A tryptophan at the very C-terminus of the target, a bacterial DUF6869 domain-containing protein, marks one edge of this binding site. The rest is largely a helical surface of small and hydrophobic residues, with a second tryptophan and several acidic side chains. All structures and binding outcomes here are computed, not measured.

Target sequence: MSERSTEIEAWAMAYIELYESGAPVNEKHALWWAAEQFMLPEDEAAAEKSWETILAIVARNPSGTVLSVLAAGPLEDLIHYFGPLFVSRIEQQARSDQTFRDLLGGVWESGQPDIWKRVAASRGPIW

Starting binder, a 70-residue miniprotein: MTKEEIEEEIEKEVEEELEKELEKRLKFIANHFRSQGSGEETERKIEHALEAVLAYLRNALRKLFRRLRQ

Co-folded model of the target and the binder:
């Protein structure tokens, strides 16, 4: 397992624990860095890591709470700020991964209209 | 008004708009969980999900304001 893959899995585990722990979710939480690292990706390299981590989180079958925040925050941000970079991968993932397809139902319309049209065509039931 | 007072007023207006958008988002999430079941456990799941979404979005907004001031 590469250093990047180890980093992605650690991030995914921390994110899930942060939101499933029952503790207050704020800057005082020891795992707060996992939420903050998703917020406002600065460039395409950060967005690529965010994409990989979103997939790692989904693959761990987390609770509906985690999926709710994942949809409303990190995934929607990628679509909004980096839609052209990810739209084809979103379409492909939704065809092969029912959890991911369902997750798209929680994402609000955002980003470039033509990109959003493709994302919306890929999703399952709207939440 | 001072520059600081103007920035605070803008931040308050943005926070108010965020609260309106959050209300719509909370309906989305609540609808999802209620479609899967009803009862006390379902309402607890809704509460936890809403708290998690609020925490994320509120703190993302604070991060955005910090970037804009720089």
């Amino acid at each position: 397992m590469s250093e990047r893959s180890t980093e992605i899995e650690a991030w995914a585990m921390a994110y899930i624990e942060l939101y499933e722990s029952g503790a207050p979710v704020n800057e005082k939480h020891a795992l707060w860095w996992a939420a903050e690292q998703f917020m406002l990706p600065e460039d395409e390299a950060a967005a690529e890591k965010s994409w990989e981590t979103i997939l790692a989180i989904v693959a761990r079958n987390p609770s509906g709470t985690v999926l709710s925040v994942l949809a409303a925050g990190p995934l929607e941000d990628l679509i909004h700020y980096f839609g052209p970079l990810f739209v084809s991968r979103i379409e492909q993932q939704a065809r092969s991964d029912q959890t991911f397809r369902d997750l798209l139902g929680g994402v609000w319309e955002s980003g470039q209209p033509d990109i959003w049209k493709r994302v919306a065509a890929s999703r399952g039931p709207i939440w | 008004m001072t520059k600081e007072e103007i920035e605070e007023e803008i931040e308050k207006e943005v926070e108010e708009e965020l609260e309106k958008e959050l209300e719509k988002r909370l309906k989305f999430i609540a609808n999802h969980f209620r479609s899967q079941g009803s009862g006390e456990e379902t309402e607890r799941k809704i509460e936890h999900a809403l708290e998690a979404v609020l925490a994320y979005l509120r703190n993302a907004l604070r991060k955005l304001f910090r970037r804009l001031r720089q």

On the binder's first helix, F28, N31 and H32 gather around target W127, while R25 forms a salt bridge with target E76. On the second, Y56 lies against target A35, F38, M39, V69, G73 and P74. Every replacement below is in the binder.

## Mutant 1: R34Y

R34Y is predicted to be strongly affinity-enhancing. Neither side chain at this first-helix position keeps contact with the target, so the interface does not explain the gain. An effect on the binder's own fold is possible. Y34 is carried forward.

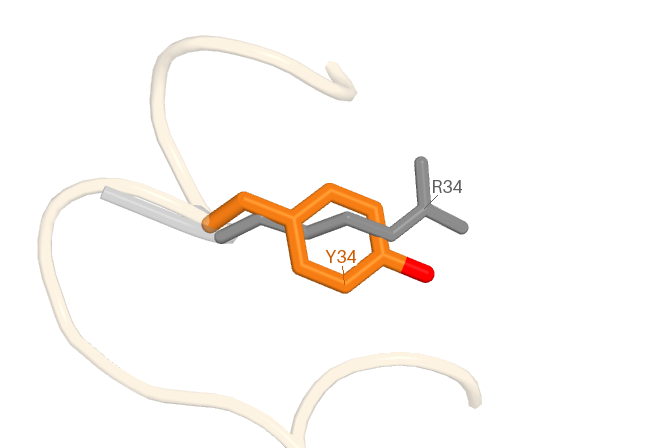
R34Y, with the old side chain gray and the new one orange; target residues, blue in these close-ups, are too distant to appear here. These views use one predicted model apiece and draw its polar contacts as dashes; the discussion ignores those that don't recur across predictions.

## Mutant 2: H32P/F33E

If H32P/F33E is tested, it is expected to fall far behind the best design so far. H32 rests on target W127 and F33 on target G64, whereas the mutant cannot be placed reliably. Proline tends to break helices and glutamate is costly to bury, so either could be responsible.

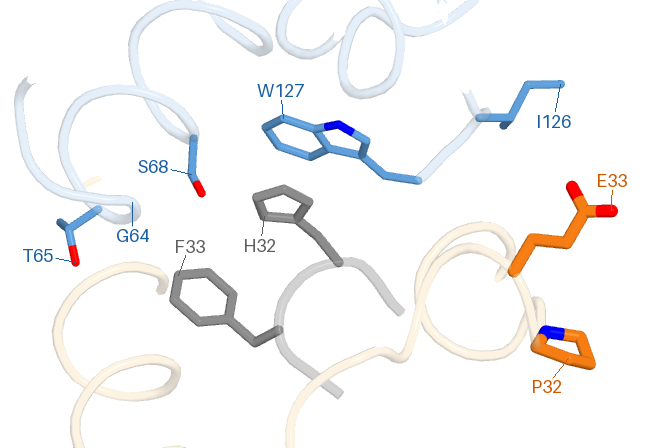
H32P/F33E overlaid on the earlier pose, near target G64, T65 and W127.

## Mutant 3: H48L/A52E

With H48L/A52E applied, predicted binding is greatly reduced, and no dependable complex emerges. On the second helix, H48 hydrogen-bonds to target T65 and A52 sits against target Y19. Leucine cannot make that bond, and glutamate may crowd the tyrosine, but their effects are not separated.

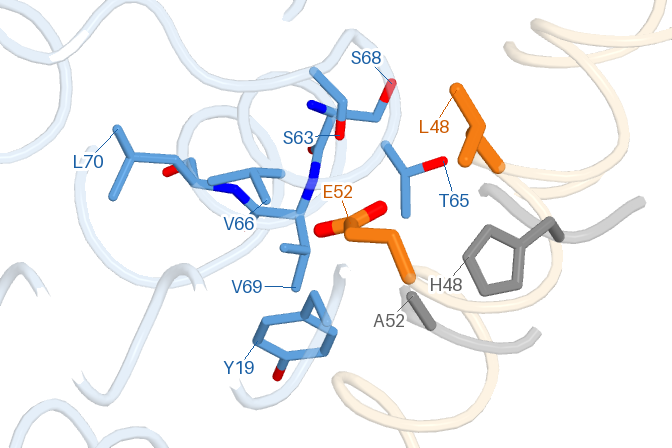
H48L/A52E overlaid on the earlier pose, near target Y19, T65 and V69.

## Mutant 4: H48T/A49N

H48T/A49N is computed to be strongly affinity-lowering. H48 and A49 both contact target T65 beforehand. Afterwards, T48 only grazes target S68, while N49 hydrogen-bonds to target W108 and the G106 backbone and leans on W127. Binder K24 loses target W108, and binder F28 loses G106 and W127. This suggests a shifted binder, whose new hydrogen bonds do not repay the lost packing.

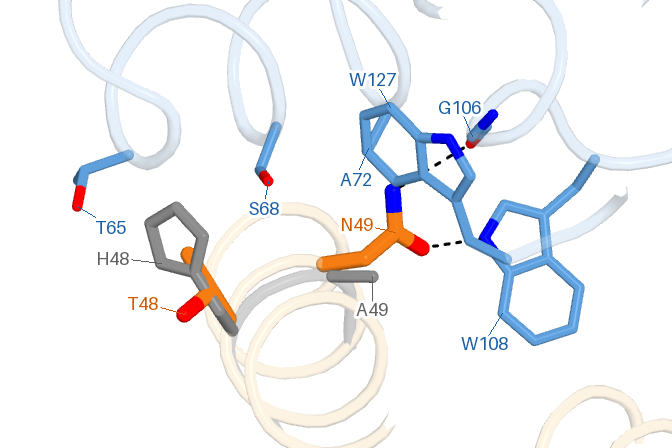
H48T/A49N with the old binder overlaid on the new pose, near target T65, G106, W108 and W127.

## Mutant 5: F28R/K63R

F28R/K63R should, by prediction, come out far behind the best design so far, with its placement uncertain. F28 nestles among target G106, W108, I126 and W127, and K63 hydrogen-bonds to the backbone of target E36 and M39. Arginine could disturb either the aromatic cluster or the geometry of those bonds.

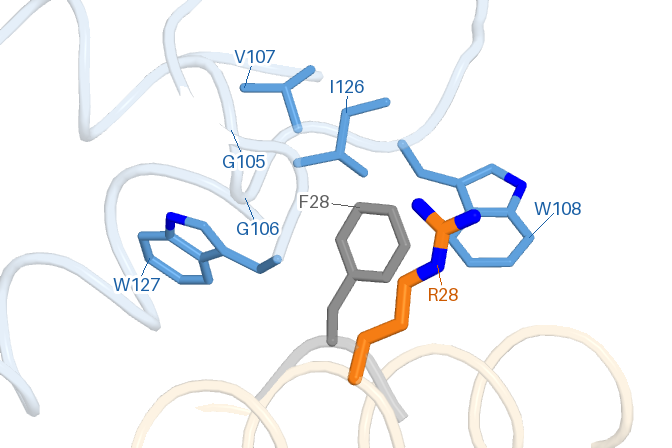
F28R beside target G106, W108, I126 and W127.

## Mutant 6: K24M/Y56W

With K24M/Y56W, modelled binding drops sharply. K24 lies along target W108, and Y56 fills the patch around target M39, V69 and P74. The larger indole may not fit there, although K24M comes with it and there is no trustworthy pose to inspect.

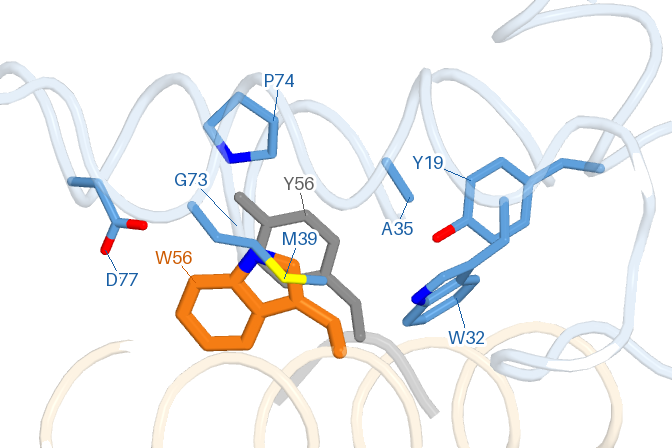
Y56W among target W32, A35, M39, G73 and P74.

## Mutant 7: V53Y/N59M

V53Y/N59M is predicted to lower affinity greatly, leaving the binding mode unresolved. V53 sits against target S68, V69 and A72, and N59 against target W32 and M39. Tyrosine plausibly needs more room than this close approach allows, though the methionine may also contribute.

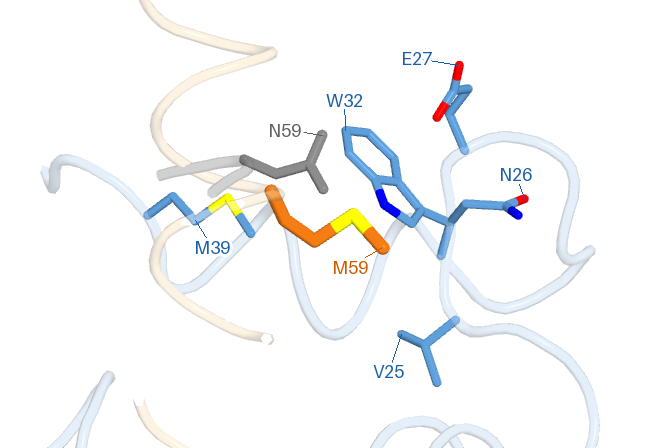
N59M near target E27, W32 and M39.

## Mutant 8: R25M

If R25M is tested, it is expected to trail the best design so far by a wide margin. R25 pairs with target E76, and the mutant finds no convincing pose. Methionine keeps a long side chain but drops the charge, so this single replacement suggests that the salt bridge matters.

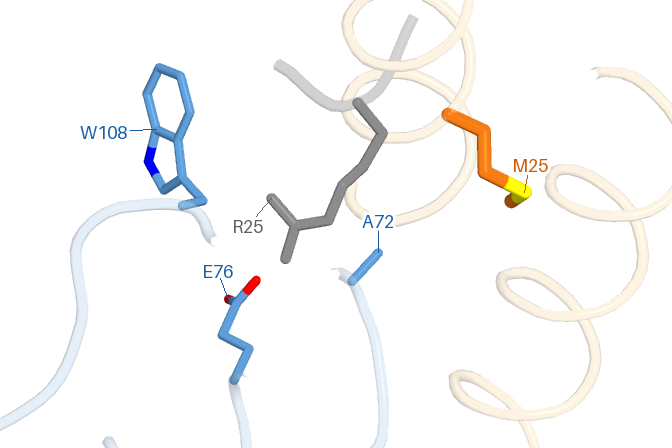
R25M overlaid on the earlier pose, near target A72, E76 and W108.

## Mutant 9: H32F/H48N

With H32F/H48N applied, predicted binding is greatly enhanced. F32 keeps histidine's contact with target W127, while N48 gives up the hydrogen bond to target T65 and hardly reaches it. A less polar ring probably suits the tryptophan better, but neither replacement is tested alone. Both are carried forward.

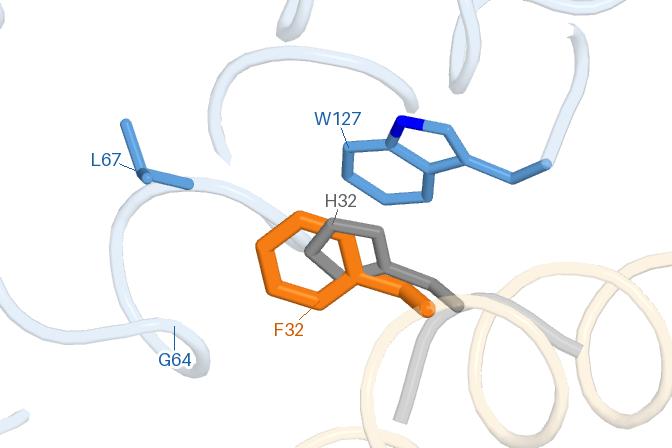
H32F beside target G64, L67 and W127.

## Mutant 10: L26R/N48T

L26R/N48T is computed to be affinity-enhancing. Position 26 has no lasting target contact before or after, and T48, like N48, only brushes target T65. Elsewhere, binder E21 gains target W108 and binder R25 gains A72 and W108, while binder V53 loses A72. The benefit may therefore be indirect, through a small resettling of the helices. Both replacements are kept.

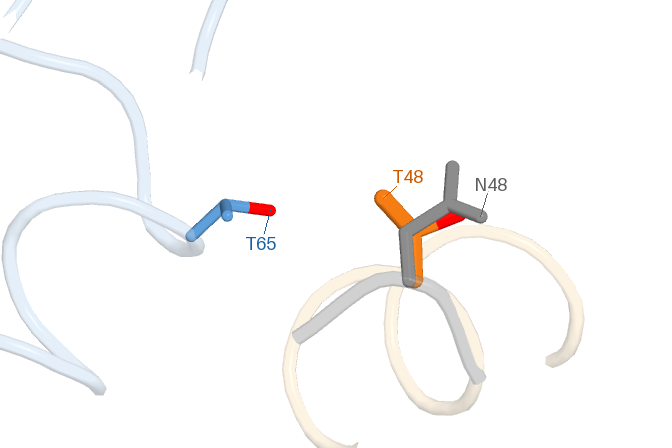
N48T beside target T65.

## Mutant 11: Y56K/R62S

Y56K/R62S is expected to finish far behind the best design so far, and it has no reliable bound position. R62 scarcely meets target E27, whereas Y56 covers the broad hydrophobic patch around target F38, M39 and P74. Putting a charge in place of that ring is the likelier cause, though it is not isolated.

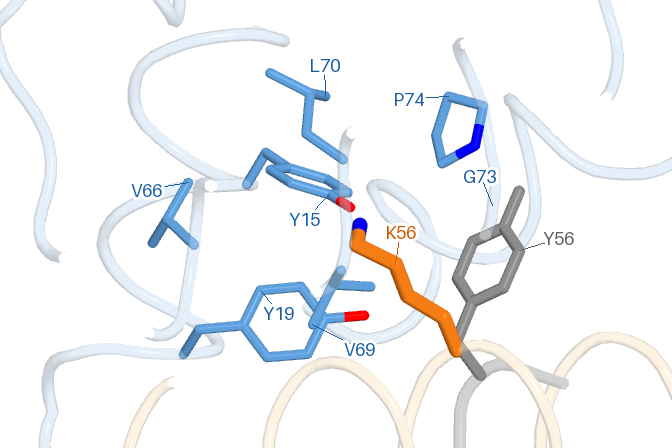
Y56K overlaid on the earlier pose, near target Y15, Y19, V69 and P74.

## Mutant 12: K24V

With K24V applied, predicted binding is roughly maintained. Valine contacts target W108 as lysine does, although binder F32 loses a contact it has by now with target L67. The lysine's charge seems dispensable, but with no clear gain, K24 stays.

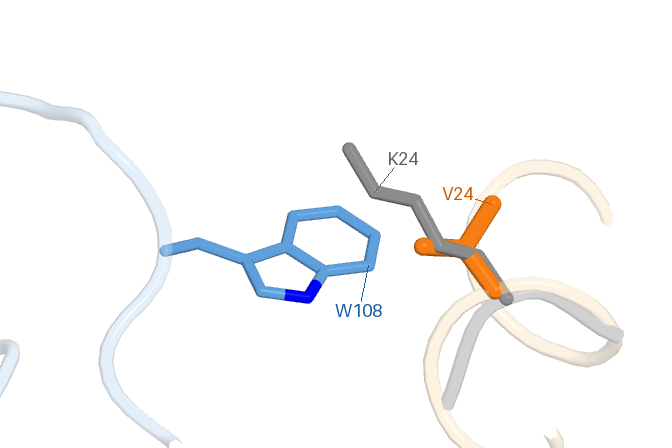
K24V beside target W108.

## Mutant 13: F33D/L57F

F33D/L57F is modelled as strongly affinity-lowering, with no well-defined complex. F33 covers target G64, and L57 just skims target A72. Aspartate is a poor cover for the backbone that a glycine leaves exposed, and F57 might disturb helix packing. Either could account for the loss.

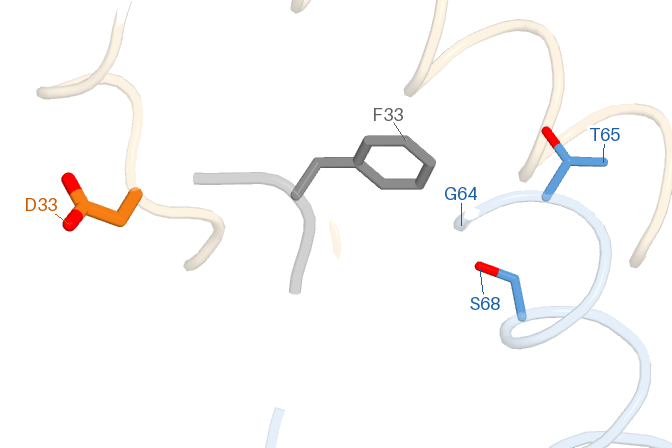
F33D overlaid on the earlier pose, near target G64, T65 and S68.

## Mutant 14: K24D

If K24D is tested, it is predicted to come out about level with the best design so far. Aspartate still touches target W108, so even charge reversal appears to be tolerated here. K24 is again retained.

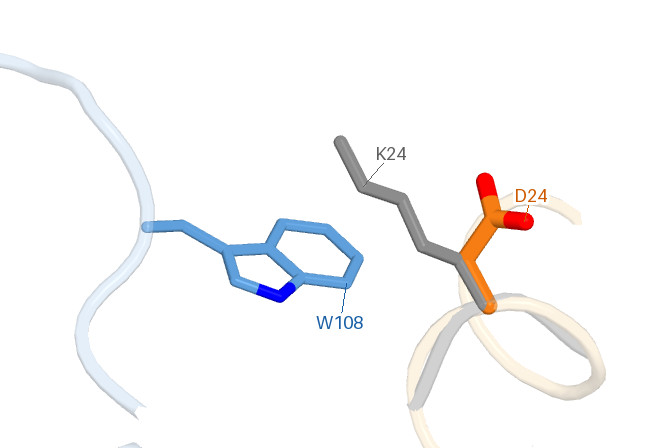
K24D beside target W108.

## Mutant 15: F33W

With F33W, computed binding is much reduced. Tryptophan still sits on target G64, but binder F32 loses target L67, and target A72 trades its contact with binder R25 for one with V53. The bigger ring seems to nudge the first helix out of position, so being aromatic is apparently not enough.

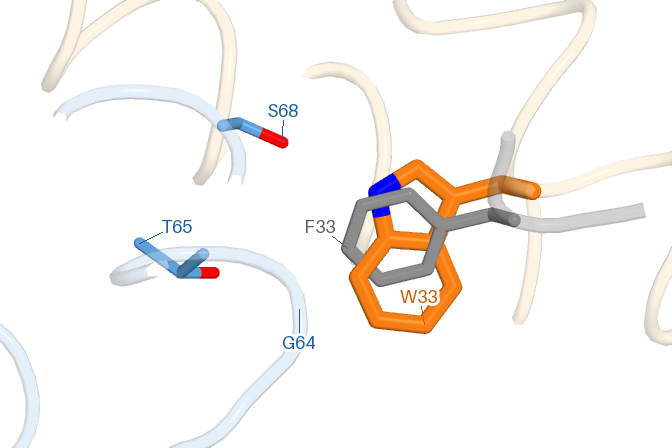
F33W beside target G64, T65 and S68.

## Mutant 16: N31W/N59M

N31W/N59M is predicted to weaken affinity greatly. W31 still touches target W127 but lacks asparagine's hydrogen bond to its backbone. M59 keeps target W32 and M39 and adds E27. Binder K63 swaps its hydrogen bond to the target M39 backbone for a salt bridge with E36, while binder E21 and F28 lose target W108 and I126, respectively. The lost backbone bonds may outweigh the additions, but neither replacement can be singled out.

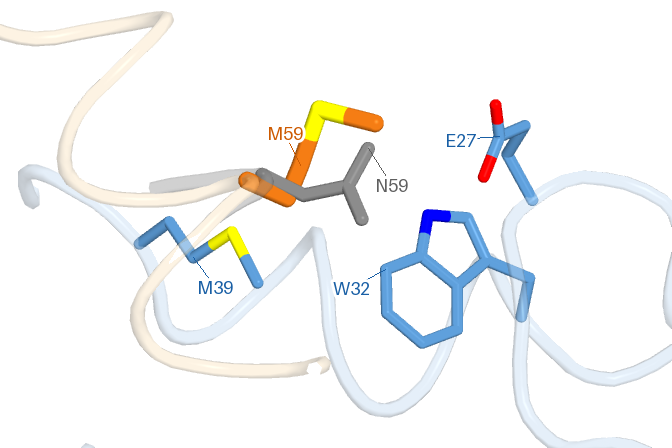
N59M among target E27, W32 and M39.

## Mutant 17: F28R

Tested alone, F28R is expected to come out behind the best design so far. Arginine keeps target W108 and W127 but loses G106 and I126. Binder R25 and F32 also lose target A72 and L67, respectively, while binder V53 regains A72. Arginine's flat, charged end can lie against tryptophan, which may partly substitute for the ring. F28 stays.

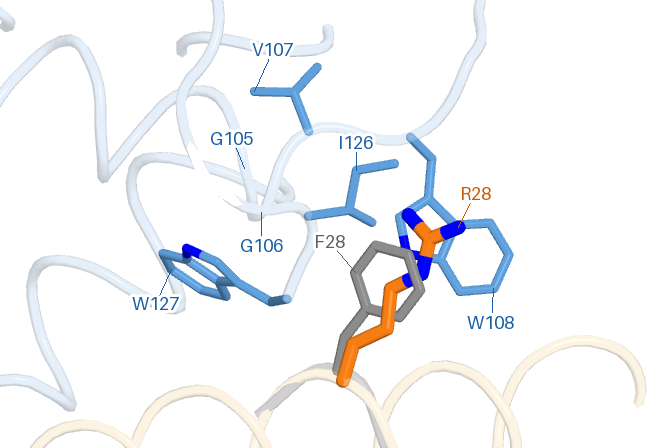
F28R among target G106, W108, I126 and W127.

## What this target wants

The best design overall is mutant 10, which carries L26R/H32F/R34Y/H48T relative to the start. Its interface is confidently modelled, and it is predicted to bind far better than the starting design.

Final sequence: MTKEEIEEEIEKEVEEELEKELEKRRKFIANFFYSQGSGEETERKIETALEAVLAYLRNALRKLFRRLRQ

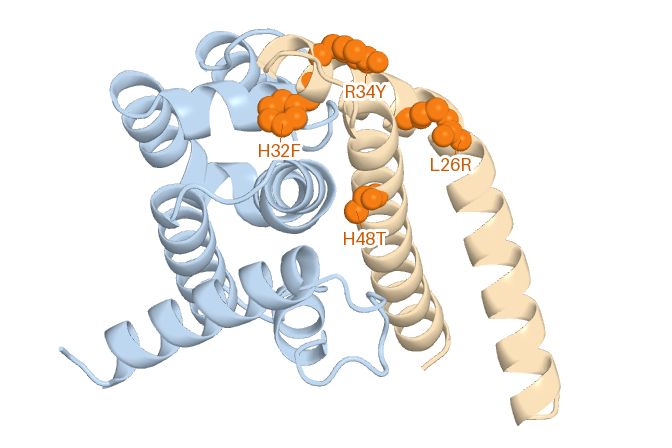
The final complex, with the target pale blue, the binder pale orange and the side chains that differ from the start as orange spheres.

On the binder's first helix, the predictions favor phenylalanines at 28 and 32 against target W127, with F28 also reaching W108. They favor N31 for its hydrogen bond to the W127 backbone, arginine at 25 opposite target E76, and phenylalanine rather than tryptophan at 33 over target G64.

On the second helix, they favor small side chains at 49, 52 and 53, tyrosine at 56 in the hydrophobic patch, and N59 and K63 against target M39. This advice is less certain, because those positions change only in pairs. Binder position 24 accepts valine or aspartate, and 48 can do without its hydrogen bond. R26 and Y34 belong to the favored design without steadily touching the target.

The predictions argue against putting charges in place of the interface aromatics, adding bulk where binder and target already meet closely, placing proline in the contact helix, and removing the positive charge that faces target E76.